Scientist: The target is the phage gp6-like head-tail connector protein from Enterobacterales.

Target sequence: MIPSLEELRIQCRIDSDNTDEDALLELYVSAAREEAEQFLNRRLYDDPVPDDDPTGIVINSSIKLRVMQLVNFWYDNREQPEVVPDFFFNGIRNYRLQPGT

Starting nanobody: QVQLVESGGGLVQPGRSLRLSCAASGYSGSFRIMAWYRQAPGKQRELVASITLYGTTNYADSVKGRFTISRDNGKNTVYLQMNSLKPEDTAVYYCNVGGSSYWGQGTQVTVSS

Co-folded model of the target and the binder:
Amino acid sequence: MIPSLEELRIQCRIDSDNTDEDALLELYVSAAREEAEQFLNRRLYDDPVPDDDPTGIVINSSIKLRVMQLVNFWYDNREQPEVVPDFFFNGIRNYRLQPGT
Amino acid sequence: QVQLVESGGGLVQPGRSLRLSCAASGYSGSFRIMAWYRQAPGKQRELVASITLYGTTNYADSVKGRFTISRDNGKNTVYLQMNSLKPEDTAVYYCNVGGSSYWGQGTQVTVSS
Repeated sequence: MIPSLEELRIQCRIDSDNTDEDALLELYVSAAREEAEQFLNRRLYDDPVPDDDPTGIVINSSIKLRVMQLVNFWYDNREQPEVVPDFFFNGIRNYRLQPGT
Repeated sequence: QVQLVESGGGLVQPGRSLRLSCAASGYSGSFRIMAWYRQAPGKQRELVASITLYGTTNYADSVKGRFTISRDNGKNTVYLQMNSLKPEDTAVYYCNVGGSSYWGQGTQVTVSS
């Protein structure tokens, strides 16, 4: 899954061989990807977009970065369990599927 | 402040079923992640199942196919349907929200003949 657990450990400053919190990181990345999907009105795919979901998007470097940053934000702020900072939405807004007129 | 109240535990024979419930309060919106953990005596607390606000689920390998997590977003309530229970499932079960530091008292599940 993109981002990988290894990348998420780096982002959260967890030692590369310390897997004690991998289950928590998996929770966070799953939720952060869903936040992106809901905001973009598109499914995220690692590669490629399936033929039966043409409005999907491959997770690009910009979306990946914001997902990683959101995971780190939650990791550092466990007393505020459901805050999603504005940087997340602002960083991916250009990929949003615009509603029809 | 977030408050978590688990219920539905008990003593059951192997192969039977239990349904756990957890009500979460102290937050005006819906929690994006709700999860069940368990802790057996002498072991670390481990993730059992999680569900996101939009219904994406994840399960520990040891419970896949036997346990089902679900949620009621309107009530901030998460459920764990535990089927085909084994002695290895014996633990205190805790719910958690958002990967937070908030924990309830848990509910005991004991699987013994």

The structures and binding outcomes here are all computed, so measurements could tell a different story.

With each chain numbered sequentially, the first step is Thr56→Ile in the binder's CDR2, where threonine hydrogen-bonds to target Glu34. Should this count as a predicted gain-of-binding variant?

Colleague: No, it loses a great deal of predicted binding, and no reliable pose emerges. Isoleucine probably makes a poor neighbour for a carboxylate, being branched and entirely nonpolar.

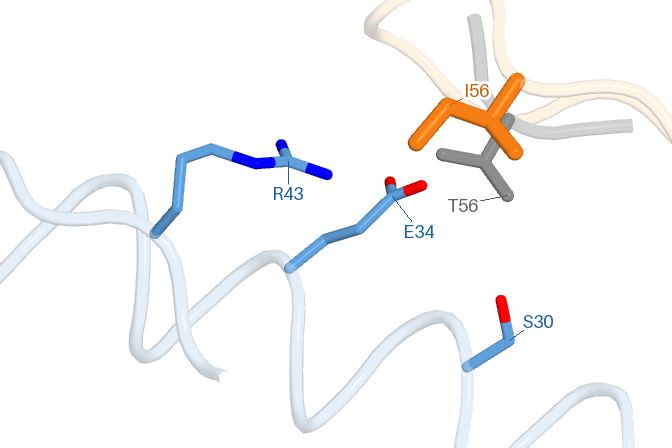
Thr56→Ile is shown with the old side chain gray, the new one orange, and target Ser30, Glu34 and Arg43 blue. The close-ups each come from a single predicted structure, whose polar contacts are dashed; some don't hold up in repeat predictions, and the text doesn't count them.

Scientist: Next come Phe31→Arg and Ile33→Tyr in CDR1, with Ser101→Lys in CDR3. Phe31 rests on target Glu82, Ile33 on target Leu27, Tyr28 and Ala31, and Ser101 grazes target Arg78 and Glu79. Do we lose predicted affinity?

Colleague: Yes, it falls sharply, and the binder's placement becomes uncertain. Tyrosine might crowd that hydrophobic patch, but the three mutations can't be separated.

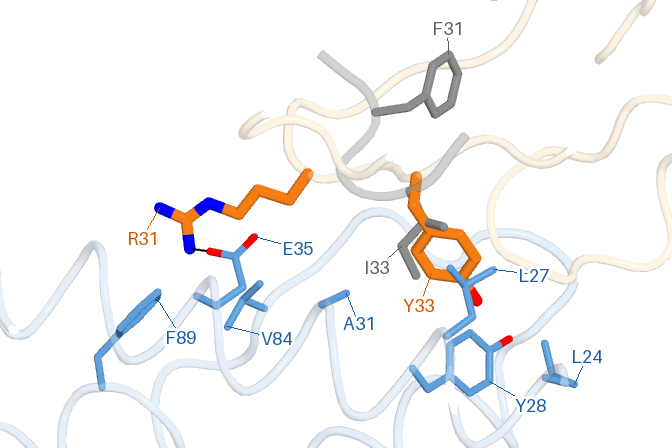
Ile33→Tyr and Phe31→Arg appear with target residues including Leu27, Tyr28 and Ala31.

Scientist: Binder Arg32, in CDR1, forms salt bridges with target Glu35 and Glu82, shares backbone-mediated hydrogen bonds with Glu82, and touches Val84. Say whether Arg32→Pro raises predicted binding.

Colleague: It doesn't; it lowers it, leaving no dependable pose. Proline has neither a positive charge nor a backbone NH, so it likely can't sustain that network.

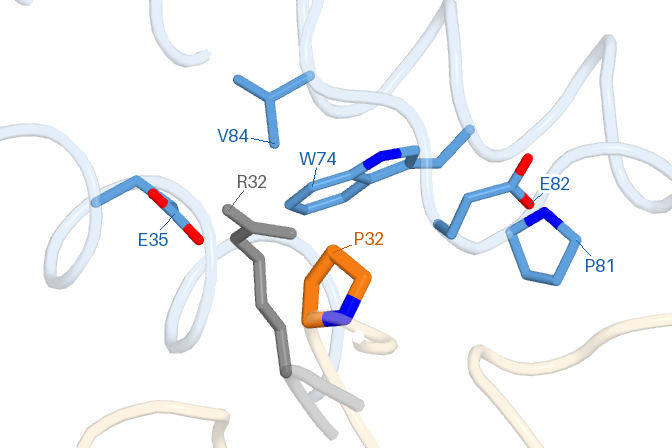
Arg32→Pro is shown near target Glu35, Glu82 and Val84.

Scientist: Binder Tyr54, in CDR2, lies against target Glu34 and Gln38. Assuming Tyr54→Pro were built, would it outbind the parent sequence?

Colleague: Probably not; it is predicted to fall far short, with no convincing docking. Proline's ring restricts the backbone and may distort the loop facing Glu34.

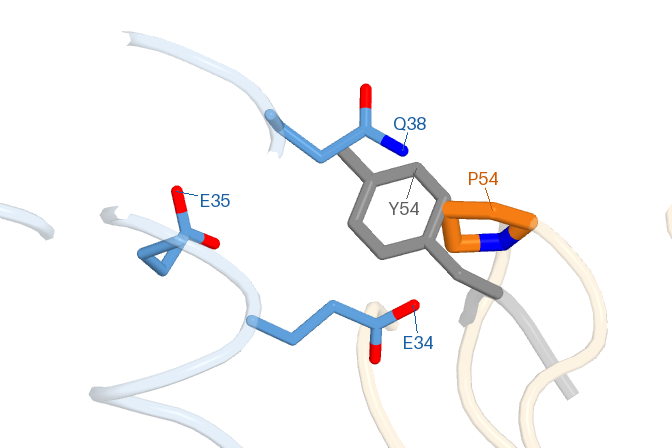
Tyr54→Pro is shown beside target Glu34, Glu35 and Gln38.

Scientist: Take Arg32→His, Leu53→Met and Tyr54→Gln together. Arg32 pairs with target Glu35 and Glu82, Leu53 in CDR2 skims target Glu34, and Tyr54 meets target Glu34 and Gln38. Is this a gain-of-binding variant?

Colleague: No, predicted binding drops steeply and the pose is unresolved. Histidine is shorter than arginine and mostly uncharged, which could cost the salt bridges, though the other mutations may contribute.

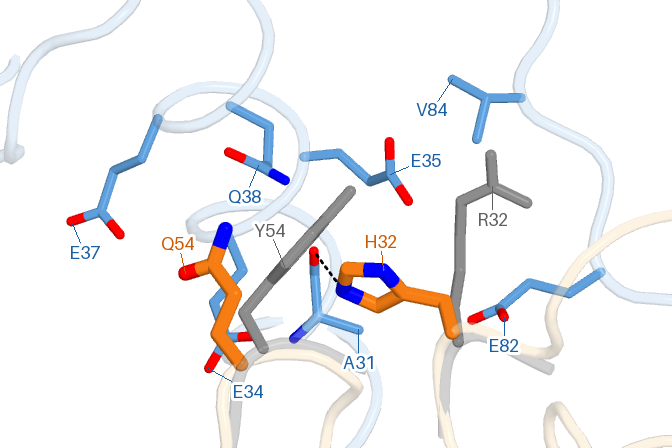
Arg32→His and Tyr54→Gln appear with target Glu34, Glu35, Gln38 and Glu82.

Scientist: What about Phe31→His, Tyr54→Arg and Ser101→Gln? The old residues touch target Glu82, target Glu34 and Gln38, and, faintly, target Arg78 and Glu79, respectively. Do we lose affinity?

Colleague: Yes, predicted affinity falls, and no trustworthy pose remains. Adding arginine near glutamates sounds attractive, but without new contacts to examine, the cause of the loss is unclear.

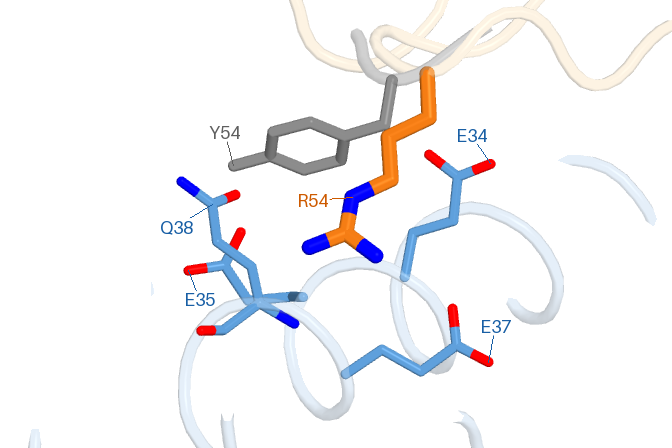
Tyr54→Arg is shown near target Glu34, Glu35, Glu37 and Gln38.

Scientist: Binder Ile33 sits against target Leu27, Tyr28 and Ala31. Say whether Ile33→Met raises binding.

Colleague: It does, by a large predicted margin. Methionine keeps all three contacts and reaches target Trp74, although binder Arg32 lets go of target Val84. The longer, flexible, unbranched chain likely fills this hydrophobic patch better. This becomes the parent sequence.

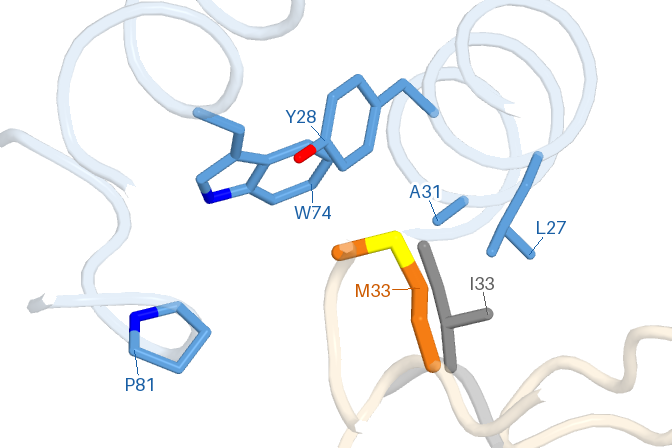
Ile33→Met is shown among target Leu27, Tyr28, Ala31 and Trp74.

Scientist: Now consider Arg32→Asn, Gly98→Tyr and Ser101→Ile. Arg32 still bridges target Glu35 and Glu82, and also touches target Ala31 and Trp74. In CDR3, the backbone of Gly98 hydrogen-bonds to target Tyr28, and that of Ser101 to target Arg78's backbone. Would this variant outbind the parent sequence?

Colleague: Probably not; it is predicted to trail badly, with no settled pose. Lost charge at 32 and added bulk at 98 are both plausible causes.

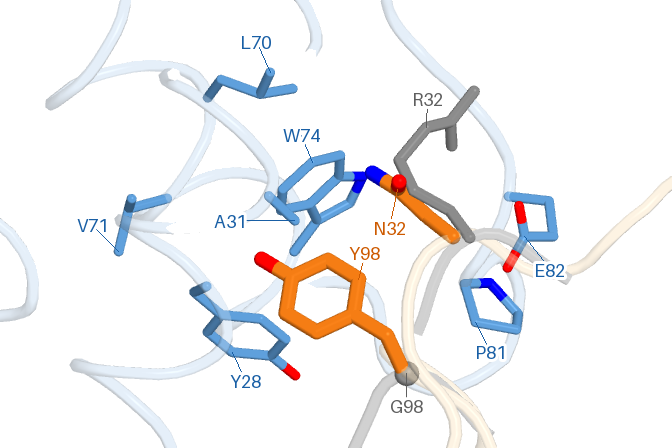
Arg32→Asn and Gly98→Tyr are overlaid on the parent's pose near target Tyr28, Trp74 and Glu82.

Scientist: Binder Thr52, in CDR2, contacts target Ala31 and hydrogen-bonds to target Glu34. Should Thr52→Asn be considered a gain-of-binding variant?

Colleague: No, it shows a large predicted loss and can't be placed reliably. Asparagine is polar too, but it probably can't reproduce threonine's compact pairing of a hydroxyl and a methyl group against this helix.

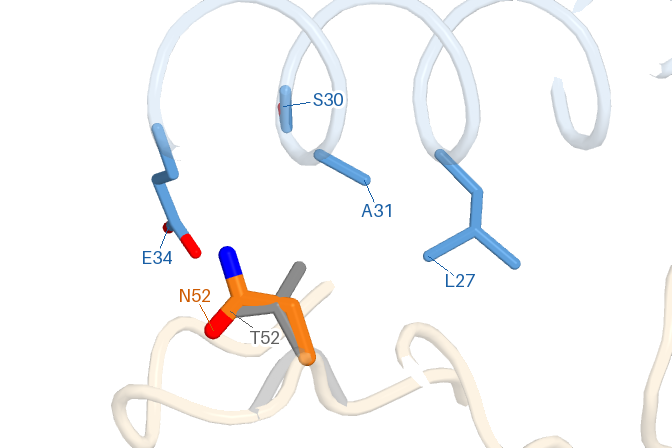
Thr52→Asn is overlaid on the parent's pose beside target Ser30, Ala31 and Glu34.

Scientist: Suppose we make Phe31→Tyr, Thr52→Arg and Gly98→His. That alters the packing on target Glu82, the contacts with target Ala31 and Glu34, and the residue whose backbone bonds to target Tyr28. Do we lose affinity?

Colleague: Yes, predicted affinity plunges, and the docking is uncertain. Larger residues at 52 and 98 may not fit, though neither can be singled out.

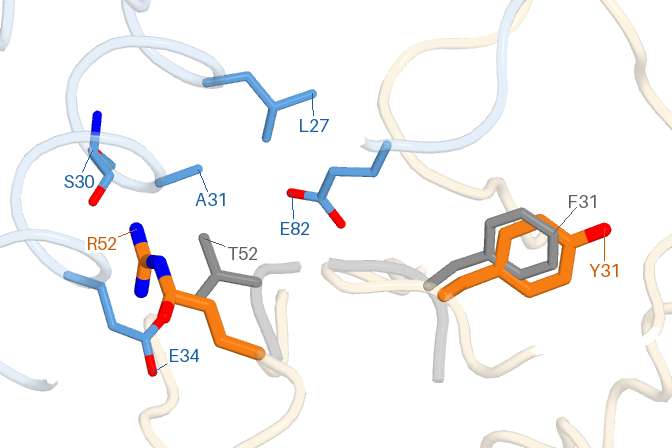
Thr52→Arg and Phe31→Tyr appear with target Ala31, Glu34 and Glu82.

Scientist: The next step combines Phe31→Thr, Met33→Leu and Leu53→Gln. Phe31 leans on target Glu82, Met33 spans target Leu27, Tyr28, Ala31 and Trp74, and Leu53 brushes target Glu34. Say whether this raises binding.

Colleague: It doesn't; predicted binding is much lower, with no credible pose. Reshaping two CDR1 packing residues could be responsible, but this combination can't establish that.

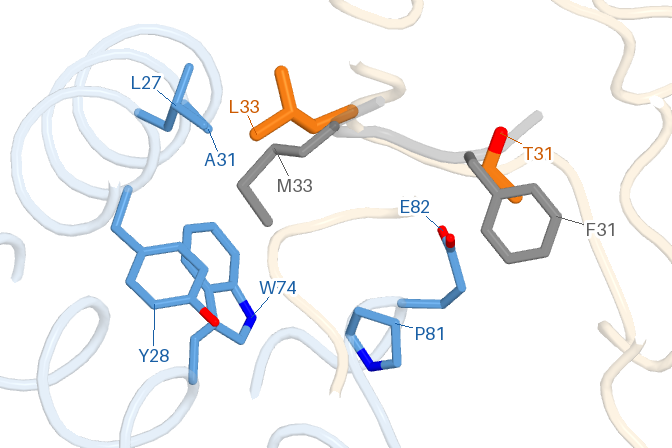
Met33→Leu and Phe31→Thr appear with target Leu27, Tyr28, Trp74 and Glu82.

Scientist: Take Gly98→Phe alone, where the binder's backbone hydrogen-bonds to target Tyr28. If built, would it beat the parent sequence at binding?

Colleague: Probably not; it is predicted to be far weaker and finds no clear pose. Every variant with a ring here has fared badly, suggesting that the loop needs glycine's small size or backbone freedom.

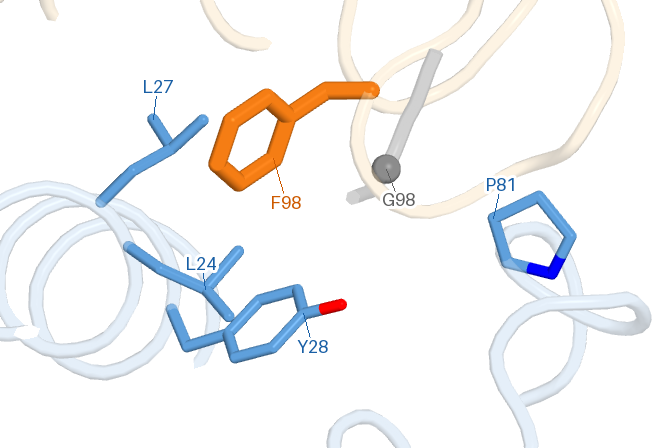
Gly98→Phe is shown near target Leu24, Leu27, Tyr28 and Pro81.

Scientist: Next are Thr56→Lys, Ser100→Leu and Tyr102→Ala. Thr56 hydrogen-bonds to target Glu34. In CDR3, Ser100 touches target Pro81, while Tyr102 lies against target Glu79 and bonds to its backbone. Is this a gain-of-binding variant?

Colleague: No, it loses heavily in the predictions. Lys56 only grazes target Ser30 and Glu34, Leu100 meets target Arg78 and Gln80, and Ala102 has no lasting contact. CDR1 gains contacts with target Pro81 and Val84, but Arg32 loses its Glu82 salt bridge, and binder Ser50 leaves target Leu27. The damage seems spread across the interface.

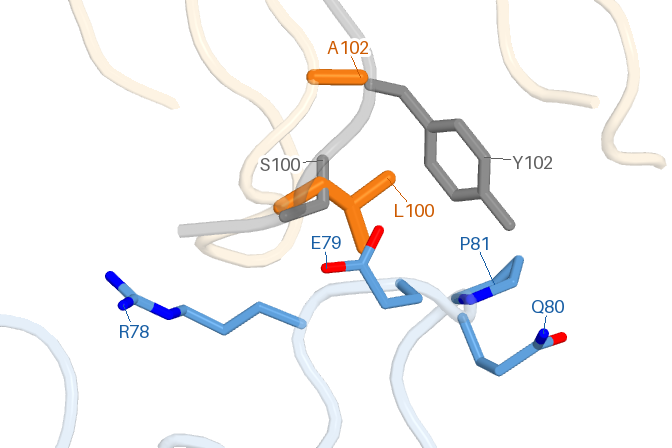
Ser100→Leu and Tyr102→Ala are shown along target Arg78, Glu79, Gln80 and Pro81.

Scientist: Binder Met33 covers target Leu27, Tyr28, Ala31 and Trp74. If we make only Met33→Leu, do we lose affinity?

Colleague: Yes, the predicted fall is large. Leucine keeps only Leu27, which binder framework residue Leu47 now also touches. Hydrophobicity alone seems insufficient, since the shorter, branched chain misses most of the patch.

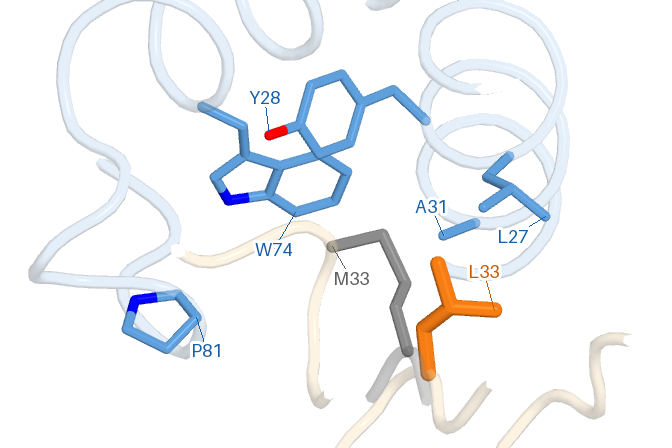
Met33→Leu is shown with target Leu27, Tyr28, Ala31 and Trp74.

Scientist: Consider Met33→Tyr, Gly99→Ile and Tyr102→Arg. Met33 fills that same patch, Gly99 in CDR3 lightly touches target Leu24, Tyr28 and Arg78, and Tyr102 engages target Glu79. Say whether these raise binding.

Colleague: They don't; they lower predicted binding greatly and leave the pose in doubt. A rigid ring at 33 or bulk at 99 might obstruct the fit, but neither is isolated.

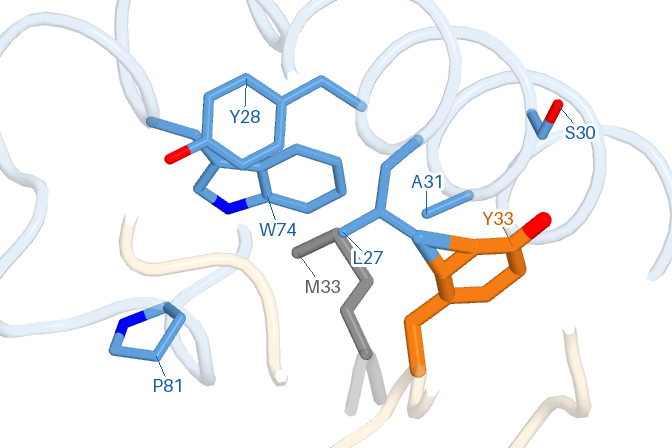
Met33→Tyr is shown among target Leu27, Tyr28, Ala31 and Trp74.

Scientist: Binder Phe31 rests against target Glu82. Assuming Phe31→Leu were built, would it outbind the parent sequence?

Colleague: Probably not; they are predicted to be about even. Leu31 shifts to target Pro81. Binder Arg32 gives up its salt bridge and hydrogen bonds with Glu82, but gains a backbone bond to Pro81 and contact with target Val84, while binder Tyr27 also reaches Pro81. These exchanges apparently balance, and the parent sequence keeps phenylalanine.

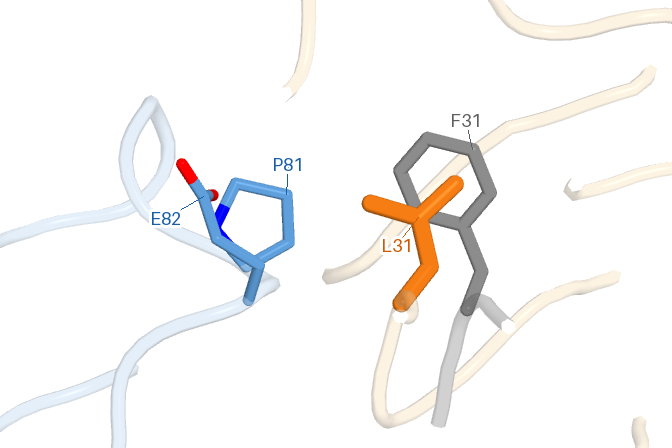
Phe31→Leu is shown beside target Pro81 and Glu82.

Scientist: Now take Thr56→Gln, Ser101→Asp and Tyr102→Phe. Thr56 hydrogen-bonds to target Glu34, Ser101 pairs backbones with target Arg78, and Tyr102 touches target Glu79 and bonds to its backbone. Should this be considered a gain-of-binding variant?

Colleague: Yes, it gains predicted binding. Gln56 lies against Glu34 without the old hydrogen bond, Asp101 keeps the backbone bond and adds packing against Arg78, and Phe102 moves to target Pro81. Binder Tyr54 gains a backbone bond to Glu34, and Arg32 regains target Val84. An acid near arginine and an aromatic ring on proline are both plausible benefits, but no single mutation can take the credit. All three enter the parent sequence.

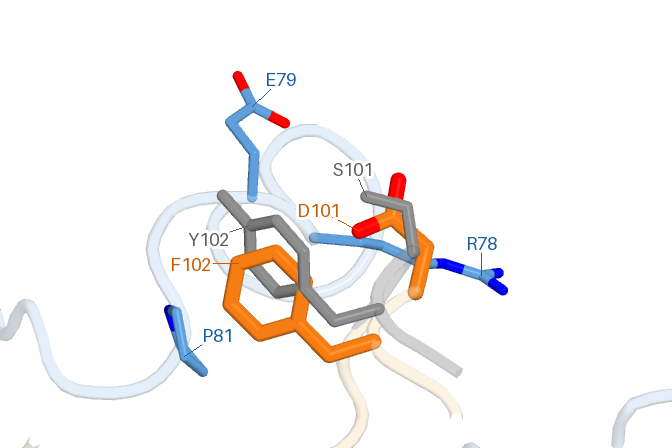
Ser101→Asp and Tyr102→Phe are shown with target Arg78, Glu79 and Pro81.

Scientist: Binder Phe31 still sits on target Glu82. If we make Phe31→Gly, do we lose affinity?

Colleague: Yes, predicted affinity drops a long way. Glycine holds no stable target contact, though binder Val97 picks up target Pro81. Since leucine was tolerated, this position probably needs some hydrophobic bulk, either for packing or to support CDR1.

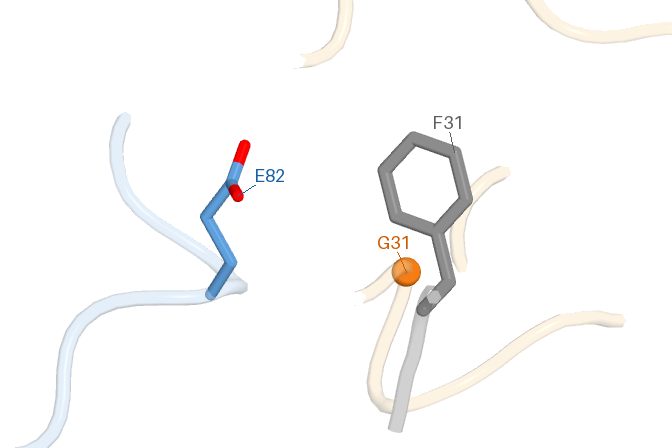
Phe31→Gly is shown next to target Glu82.

Scientist: Binder Tyr54 lies against target Glu34 and Gln38, with a backbone hydrogen bond to Glu34. Say whether Tyr54→Ser raises binding.

Colleague: It doesn't; predicted binding is about flat. Serine keeps the backbone bond and adds a side-chain bond to Glu34. That may offset the lost ring packing, along with the contacts lost between binder Arg32 and target Val84 and between binder Thr52 and target Ala31. Tyrosine stays.

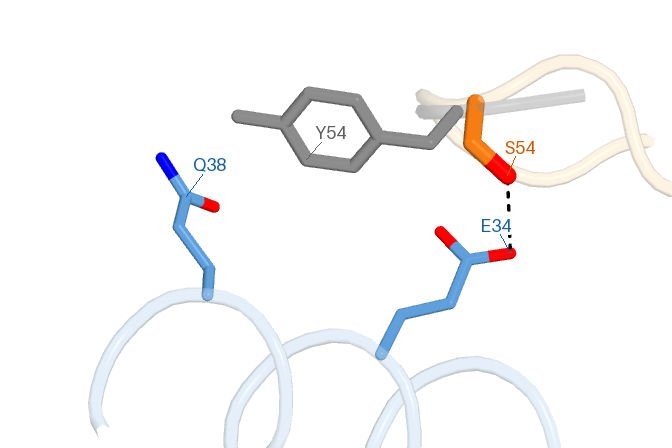
Tyr54→Ser is shown beside target Glu34 and Gln38.

Scientist: Which design comes out best overall?

Colleague: The one carrying Ile33→Met, Thr56→Gln, Ser101→Asp and Tyr102→Phe. It is predicted to bind far better than the starting nanobody, and its modelled interface is confident.

Final sequence: QVQLVESGGGLVQPGRSLRLSCAASGYSGSFRMMAWYRQAPGKQRELVASITLYGQTNYADSVKGRFTISRDNGKNTVYLQMNSLKPEDTAVYYCNVGGSDFWGQGTQVTVSS

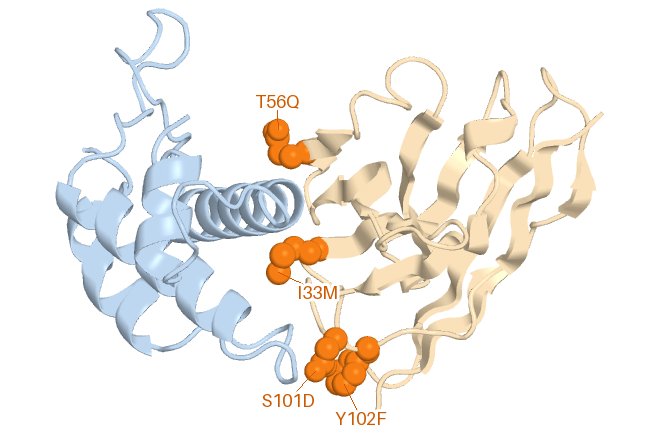
The final complex shows the target in pale blue and the binder in pale orange, with side chains that differ from the start as orange spheres.

Scientist: So what does this target want from a binder?

Colleague: The predictions favor a long, flexible hydrophobic residue, methionine, at binder position 33, reaching across target Leu27, Tyr28, Ala31 and Trp74. Beside it, they favor arginine at 32 for target Glu35 and Glu82, and a sizeable hydrophobic residue at 31, either phenylalanine or leucine.

Around target Glu34, they favor compact threonine at binder position 52, tyrosine or serine at 54, and an uncharged polar residue at 56. In CDR3, the preferred design keeps glycines at 98 and 99 near target Tyr28, with Asp101 against target Arg78 and Phe102 on target Pro81. Those last two are supported only as a set with Gln56.

The predictions argue against proline at binder positions 32 or 54, glycine at 31, leucine at 33, asparagine at 52, isoleucine at 56 and bulky rings at 98. Although the site is acidic, every combination that introduces arginine or lysine lowers predicted binding, so fitting its shape appears to matter more than adding positive charge.